Walking a Three-Helix Minibinder Across a DUF6455 Domain

The target is a DUF6455 domain-containing protein from Hyphomicrobiales, a member of a family named only as a domain of unknown function. The sequence used here may be just one domain of the protein.

Target sequence: MGIFARIADRMDRQSGLMGAMLKRRHVDLENLVGAGSDMQMGAAIRSCMACRSSGECQNWLESDDGTEPDFCPNARFFDQYAK

The site lies mostly on the target's helices, with a short loop stretch around Val27, Asp28, Leu32 and Val33. It offers a greasy surface, including Phe4, Ile7, Met11, Leu22, Leu29, Met41 and Ile45, edged by charged residues such as Asp12, Glu30, Asp38 and Arg46. The binder is a 65-residue minibinder of three helices, and its first two face the target.

Starting binder sequence: SKTEAILKLAKILENNAEKIIKDGSKEEKIFMYKILGVFEEMAEENDSEEAIEIFRRAKKKLAKS

Modelled complex:
Amino acid sequence: MGIFARIADRMDRQSGLMGAMLKRRHVDLENLVGAGSDMQMGAAIRSCMACRSSGECQNWLESDDGTEPDFCPNARFFDQYAK
Amino acid sequence: SKTEAILKLAKILENNAEKIIKDGSKEEKIFMYKILGVFEEMAEENDSEEAIEIFRRAKKKLAKS
Repeated sequence: MGIFARIADRMDRQSGLMGAMLKRRHVDLENLVGAGSDMQMGAAIRSCMACRSSGECQNWLESDDGTEPDFCPNARFFDQYAK
Repeated sequence: SKTEAILKLAKILENNAEKIIKDGSKEEKIFMYKILGVFEEMAEENDSEEAIEIFRRAKKKLAKS
């Protein structure tokens, strides 16, 4: 497996986790269309791409135990746009 | 409505994709391409055809960059 295949596999996993977090944290799509959201969305995407806590993220998403996702670099972003 | 919100989100993400095409690394382009795919699926689940087209268009631009 080449280095680009490993990079692509990581990006596929990280983007899936970001999508799942958006759903699980109940991010309100109508809140995301406000002024400044482009920059915050871009920053959130970059944070998930560089995230070193994806294992904890996966475990948290699978557990559904109602705890706060303290490991997540985007916790504030999700809280800001959550319903 | 969900359809209106999805359409607005598609425009926001297309804007972010344009910035990544212009100034992004290869890794950022790959990540954005995958993110657009996730939201395209959400638009398909809601039959939001205009949003689907925007997501597909943005993905094509990224693939060319």

Structures and outcomes alike are computed here, not measured: they are likely, but nobody has verified them. Each design below is compared with the baseline, meaning the best design so far, and a change is carried forward only when the design becomes the new baseline.

The first design carries K34E, on the binder's helix 2. With this change applied, binding to the target is presumably maintained, at about the baseline's level, and the baseline stays as it is. Lys34 of the binder rests against the target's Asp12 and forms a salt bridge with it. Glu34 touches Asp12 and Met11 instead, placing like charges near each other. That should cost something, so the original salt bridge probably contributes little to the predicted binding.

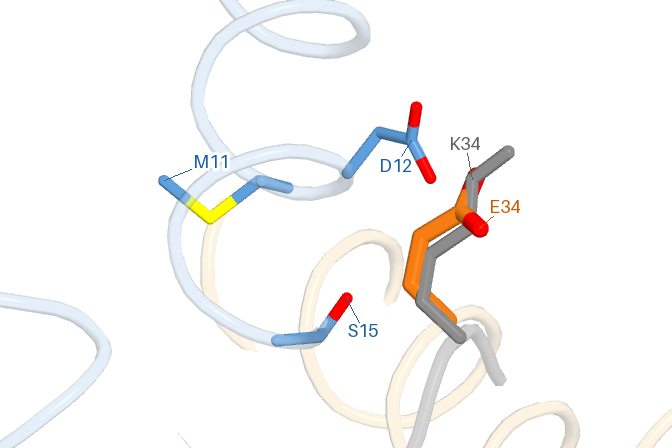
Close-up of K34E, with the old side chain in gray, the new one in orange and the target's Met11, Asp12 and Ser15 in blue. Each close-up shows one of several predicted models, with close polar atoms joined by dashes; the text goes by what most predictions agree on, which may be fewer bonds.

The next design carries L9A, in the middle of helix 1. Owing to this change, the complex is predicted to strengthen by a large margin, and L9A joins the baseline. Leu9 of the binder sits against the target's Leu32; the smaller Ala9 touches both Leu29 and Leu32. Nearby, the binder's Lys2 and Ile6 now reach the target's Glu30, and the side chain of Asn16 hydrogen-bonds to the backbone of Gly42, while Ser1 loses its backbone hydrogen bond to Glu30 and Ala5 its contact with Leu29. A likely reason is that a small residue lets helix 1 settle better against the target.

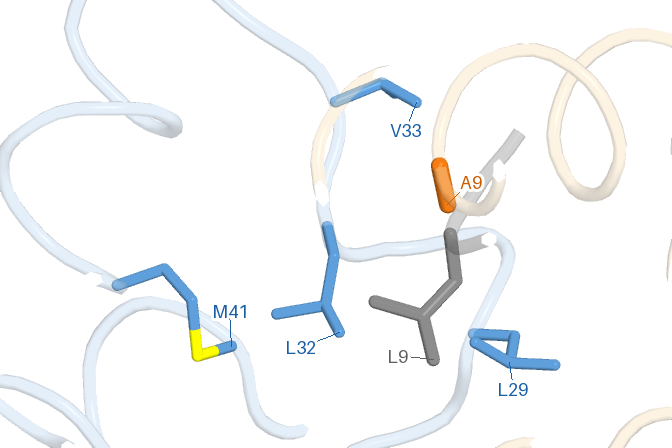
Close-up of L9A beside the target's Leu29, Leu32, Val33 and Met41.

L13V alters helix 1 one turn further along. In terms of binding, it is predicted to be a step backward from the baseline, which is kept. Leu13 of the binder packs against the target's Met41, whereas Val13 makes only marginal contact with it. The binder's Asn16 also loses its hydrogen bond to Asp38. Valine is shorter than leucine, so it probably fills the space beside Met41 less well.

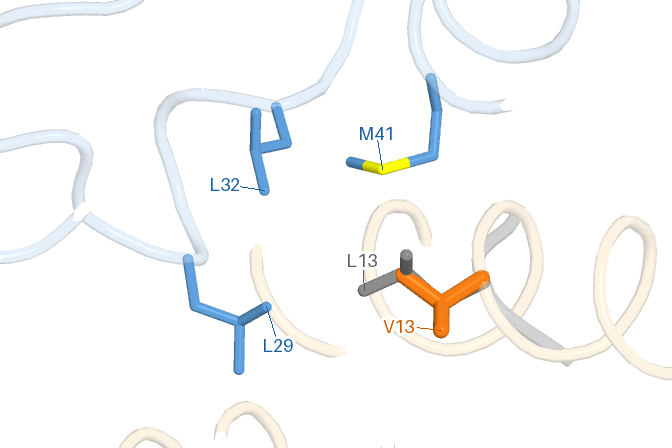
Close-up of L13V beside the target's Leu29, Leu32 and Met41.

F39K changes an aromatic residue on helix 2 to a charged one. The F39K variant should bind the target much less tightly than the baseline, so it is not kept. In the baseline, the binder's Phe39 nestles among the target's Leu22, Leu29, Leu32 and Met41. For Lys39 the model gives no placement reliable enough to list contacts. The plausible reason is that a charged chain is a poor match for a greasy pocket.

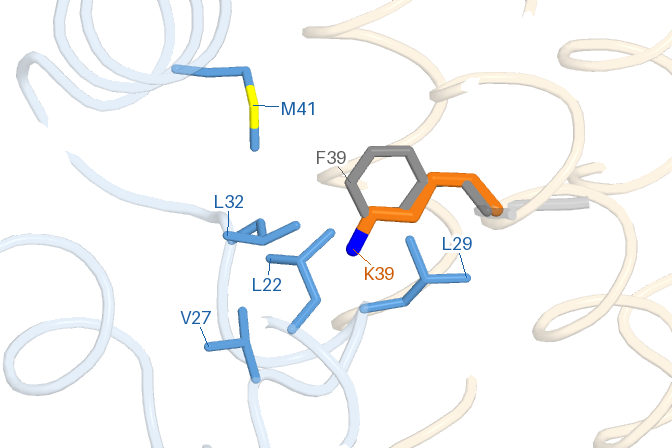
Close-up of F39K, with the variant laid onto the earlier design's pose, beside the target's Leu22, Val27, Leu29, Leu32 and Met41.

F39I tests the same position with a residue that is greasy but not aromatic. Should it be adopted, the target is expected to be held much more weakly, and the baseline stands. Phe39 has the same four target neighbors as before, and again the model cannot place the replacement with confidence. Hydrophobicity alone therefore seems insufficient here; the size and flat ring of phenylalanine probably matter too.

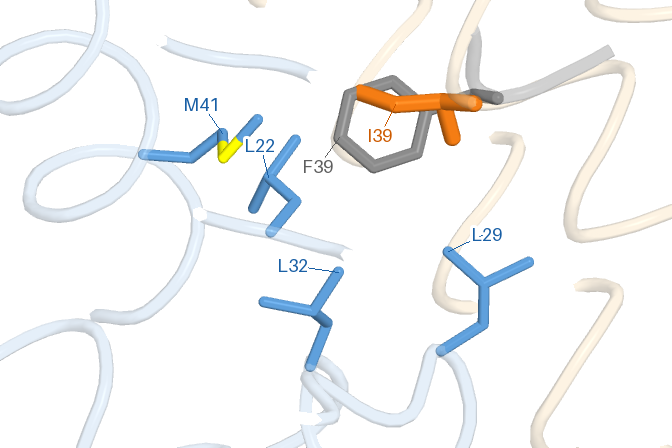
Close-up of F39I beside the target's Leu22, Leu29, Leu32 and Met41.

The next design makes two changes together: I12H on helix 1 and F31Q on helix 2. The predicted verdict is strongly destabilizing for binding, and neither change is kept. Ile12 of the binder touches the target's Ser37 and Asp38. Phe31 lies at the center of a wide patch formed by Met11, Gln14, Ser15, Met18, Ile45, Cys48 and Met49. Neither new side chain has a trustworthy position. Both changes swap a greasy residue for a polar one, which probably suits this surface badly, but the pair cannot show which does more harm.

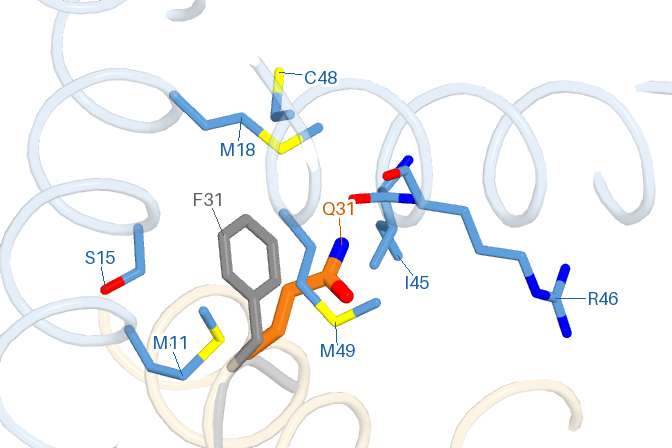
Close-up of F31Q, with the variant laid onto the earlier design's pose, beside the target's Met11, Ser15, Met18, Ile45, Arg46, Cys48 and Met49.

Another pair follows on helix 2: I30V with F39I. With both applied, binding to the target is presumably much reduced, and the baseline is unchanged. Ile30 of the binder touches the target's Met11, and Phe39 sits in its pocket of leucines and Met41; after the changes, neither position is confidently modeled. F39I alone already has a large predicted cost, so it may account for the result, and I30V cannot be judged from this design.

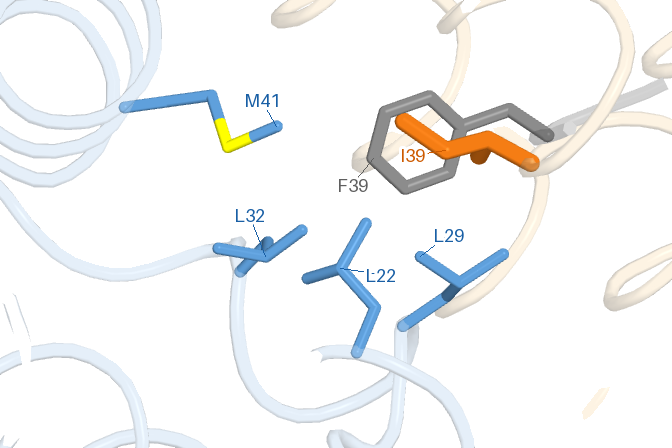
Close-up of F39I, from the design that also carries I30V, beside the target's Leu22, Leu29, Leu32 and Met41.

E27Q removes a negative charge near the start of helix 2 while keeping the side chain's size. Owing to this change, the complex is predicted to weaken, and Glu27 stays. Glu27 of the binder packs against the target's Ile7; Gln27 keeps that contact and adds Met11. Elsewhere, the binder's Asn16 loses its hydrogen bond to Asp38. The local contacts do not explain the loss, though the missing charge may play a part.

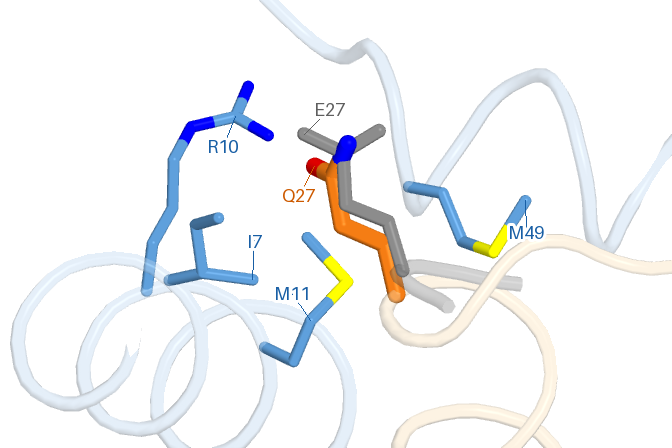
Close-up of E27Q beside the target's Ile7, Arg10, Met11 and Met49.

I35L exchanges two greasy residues of equal size but different branching, on helix 2. In terms of binding, it is predicted to be a step backward from the baseline, so Ile35 remains. Ile35 of the binder packs against the target's Met18, and Leu35 touches both Met18 and Ile45. An added contact alongside weaker predicted binding is a useful warning: counting neighbors is not enough. The altered shape may fit less well, but the contacts do not show how.

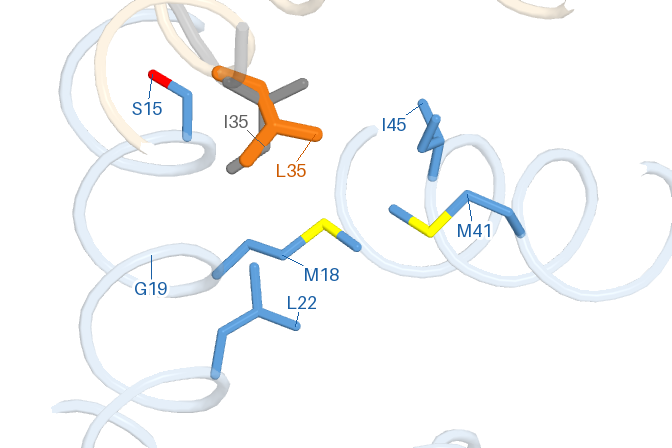
Close-up of I35L beside the target's Ser15, Met18, Gly19, Leu22, Met41 and Ile45.

I6L makes the same exchange on helix 1. The I6L variant should bind the target far less tightly than the baseline, which is retained. Ile6 of the binder lies against the target's Leu29 and Glu30, while Leu6 has no dependable placement. Because the two residues are equally greasy, shape is the likelier issue, though without a clear pose this remains a guess.

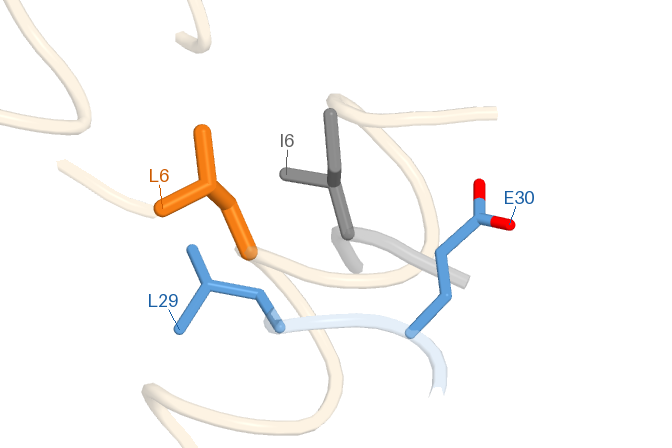
Close-up of I6L beside the target's Leu29 and Glu30.

K2E reverses the charge at the beginning of helix 1. Should it be adopted, the target is expected to be held much more weakly, so Lys2 stays. Lys2 of the binder rests against the target's Glu30. Glu2 still touches that residue, but now two negative charges face each other. Repulsion between them is the natural explanation.

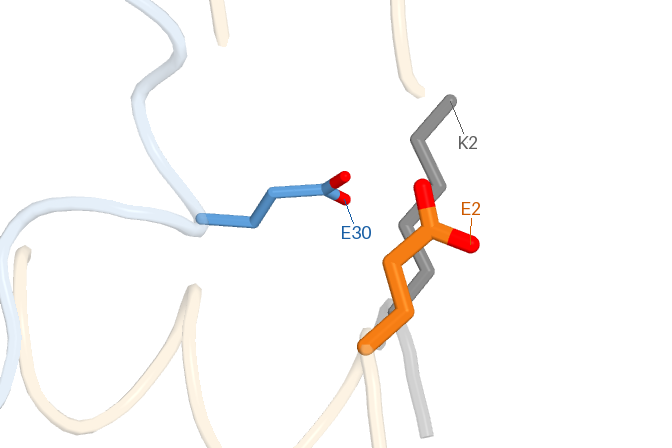
Close-up of K2E beside the target's Glu30.

K19E is another charge reversal, toward the far end of helix 1. The predicted verdict is destabilizing for binding, and the change is dropped. Lys19 of the binder forms a salt bridge with the target's Asp38; Glu19 makes no lasting contact with the target, and the neighboring Asn16 loses its hydrogen bond to Asp38. Losing a favorable charge pair beside an acidic residue is a reasonable explanation.

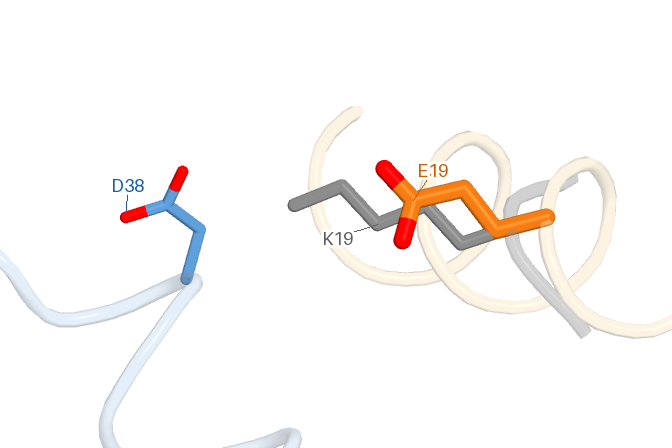
Close-up of K19E beside the target's Asp38.

The next design combines K26F, at the start of helix 2, with A63E, on helix 3. With both applied, binding to the target is presumably enhanced, and the two changes enter the baseline together. Lys26 of the binder touches the target's Phe4, while Phe26 reaches both Phe4 and Ile7. Position 63 has no steady target contact before or after. The aromatic ring probably suits this greasy spot, but the pair does not isolate its effect. The gain comes even though Asn16 and Lys19 both lose their bonds to Asp38.

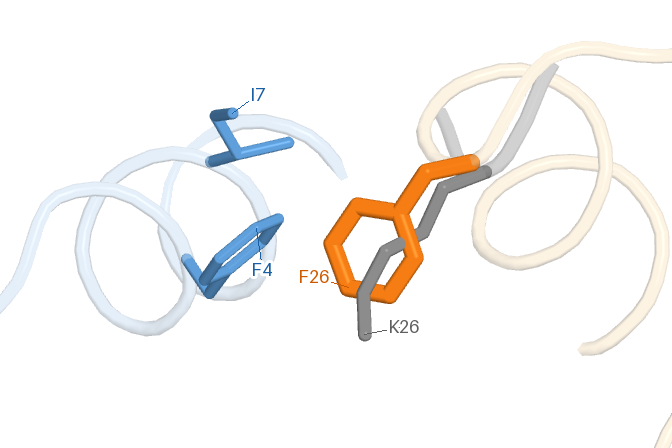
Close-up of K26F beside the target's Phe4 and Ile7.

L7R places a positive charge on helix 1. Owing to this change, the complex is predicted to stay about as it was, and the baseline is not replaced. Neither Leu7 nor Arg7 of the binder holds a steady contact with the target. Small shifts occur elsewhere: Ile12 gains Val33, while Lys8 loses Val33 and Lys34 loses Ser15. A position that does not touch the target would be expected to have little direct influence.

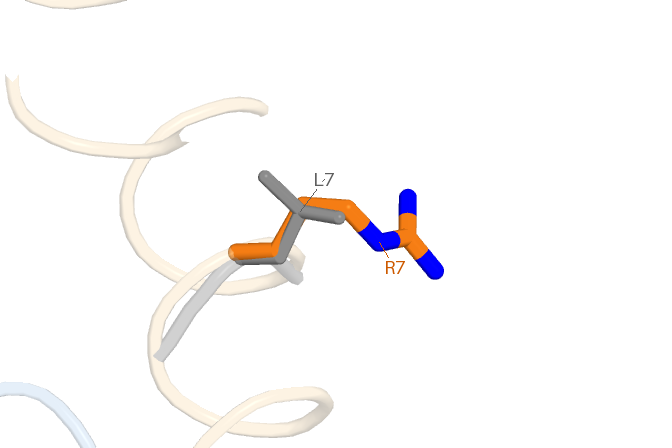
Close-up of L7R, where no target residue is close enough to be drawn.

I30M returns to position 30 on helix 2, this time alone. In terms of binding, it is predicted to be an improvement over the baseline, and Met30 is carried forward. Ile30 of the binder touches the target's Ala8 and Met11; Met30 keeps both and adds Ile7. Some contacts disappear elsewhere, including the binder's Glu41 salt bridge with Lys23. Methionine's longer, flexible chain probably covers more of this greasy surface.

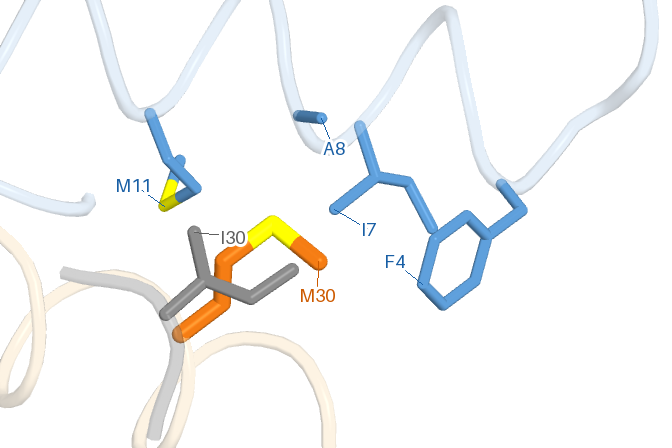
Close-up of I30M beside the target's Phe4, Ile7, Ala8 and Met11.

F26P revisits the start of helix 2. The F26P variant should bind the target less tightly than the baseline, so Phe26 is kept. Phe26 of the binder packs against the target's Phe4 and Ile7, and Pro26 holds neither contact. Proline is smaller, lacks an aromatic ring and fits poorly within many helices, any of which could contribute.

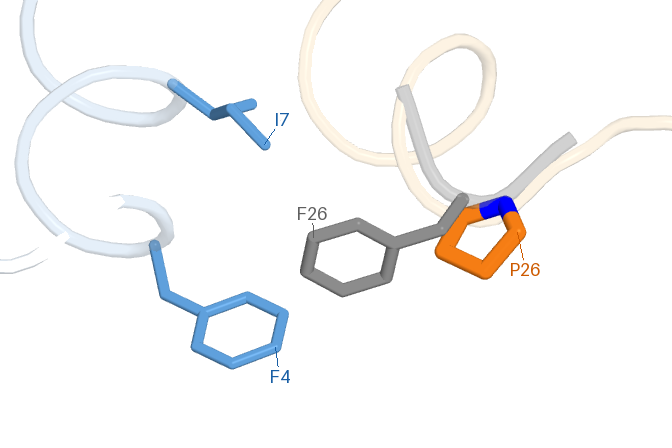
Close-up of F26P beside the target's Phe4 and Ile7.

A9L restores the starting residue at position 9 within the current baseline. Should it be adopted, the target is expected to be held much more weakly, and Ala9 stays. Ala9 of the binder touches the target's Leu29 and Leu32, but Leu9 keeps only Leu32. The binder's Lys2 and Ile6 also lose Glu30. This mirrors the effect of L9A and supports the inference that bulk here disturbs the fit of helix 1.

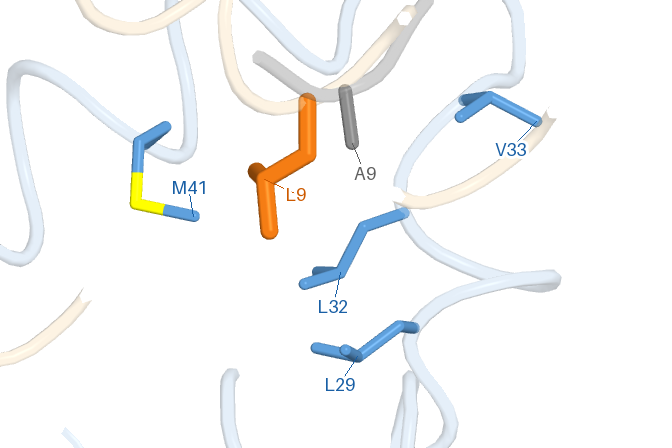
Close-up of A9L beside the target's Leu29, Leu32, Val33 and Met41.

E41K reverses a charge on helix 2. The predicted verdict is stabilizing for binding, and Lys41 joins the baseline. Neither Glu41 nor Lys41 of the binder has a steady target contact, and the binder's Phe31 loses Met18. The contacts do not explain the gain; the closest target residue of note, Lys23, is itself positive, so simple charge attraction does not account for it either.

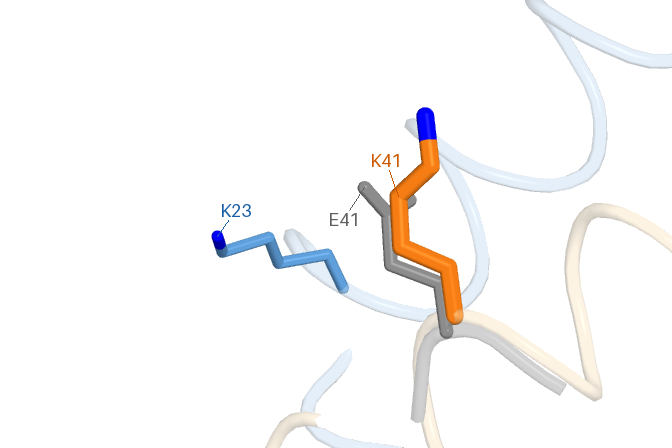
Close-up of E41K beside the target's Lys23.

This design, with L9A, K26F, A63E, I30M and E41K, is the best overall, and its predicted binding is far stronger than the starting binder's.

Final binder sequence: SKTEAILKAAKILENNAEKIIKDGSFEEKMFMYKILGVFEKMAEENDSEEAIEIFRRAKKKLEKS

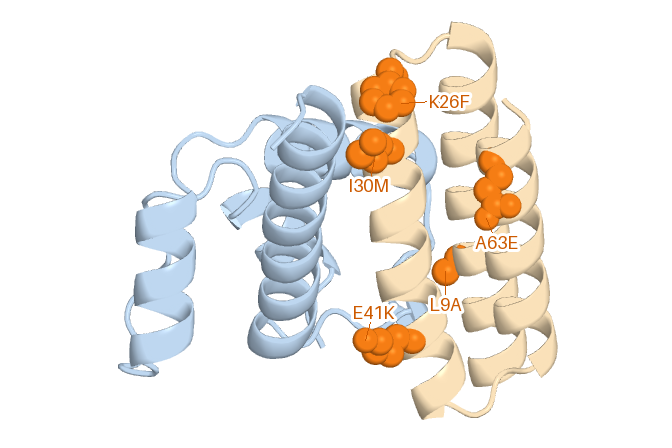
The whole final complex, with the target in pale blue, the binder in pale orange and the side chains that differ from the start shown as orange spheres.

Taken together, the predictions favor a binder that lays two helices across this target and matches each position closely. On helix 1, position 9 calls for a small residue: alanine is preferred to leucine in both directions of the exchange. Position 6 favors isoleucine over leucine beside Leu29 and Glu30 of the target, and position 13 favors leucine over valine against Met41.

On helix 2, position 39 needs phenylalanine among Leu22, Leu29 and Met41, since neither lysine nor isoleucine substitutes for it. Position 30 favors methionine over isoleucine near Ile7, Ala8 and Met11, and position 35 favors isoleucine over leucine. At position 26, phenylalanine is preferred to proline beside Phe4 and Ile7, while its advantage over lysine is less certain because it arrived with A63E. Greasy residues at positions 12 and 31 also look sensible, although they were only changed together.

Charge matters at the edges. Lysine is favored over glutamate at position 2, near Glu30, and at position 19, near Asp38, although the lysine 19 salt bridge is absent from the final interface. Position 27 prefers glutamate to glutamine, for reasons the contacts leave open. Positions 7 and 34 tolerate the changes tried, and lysine at 41 helps without a visible cause.

What to avoid, then, is bulk at position 9, loss of the aromatic ring at 39, negative charge facing Glu30 or Asp38, and proline at 26. It is also wise not to judge a change by its contacts alone: some designs gain a neighbor and are still predicted to bind less well.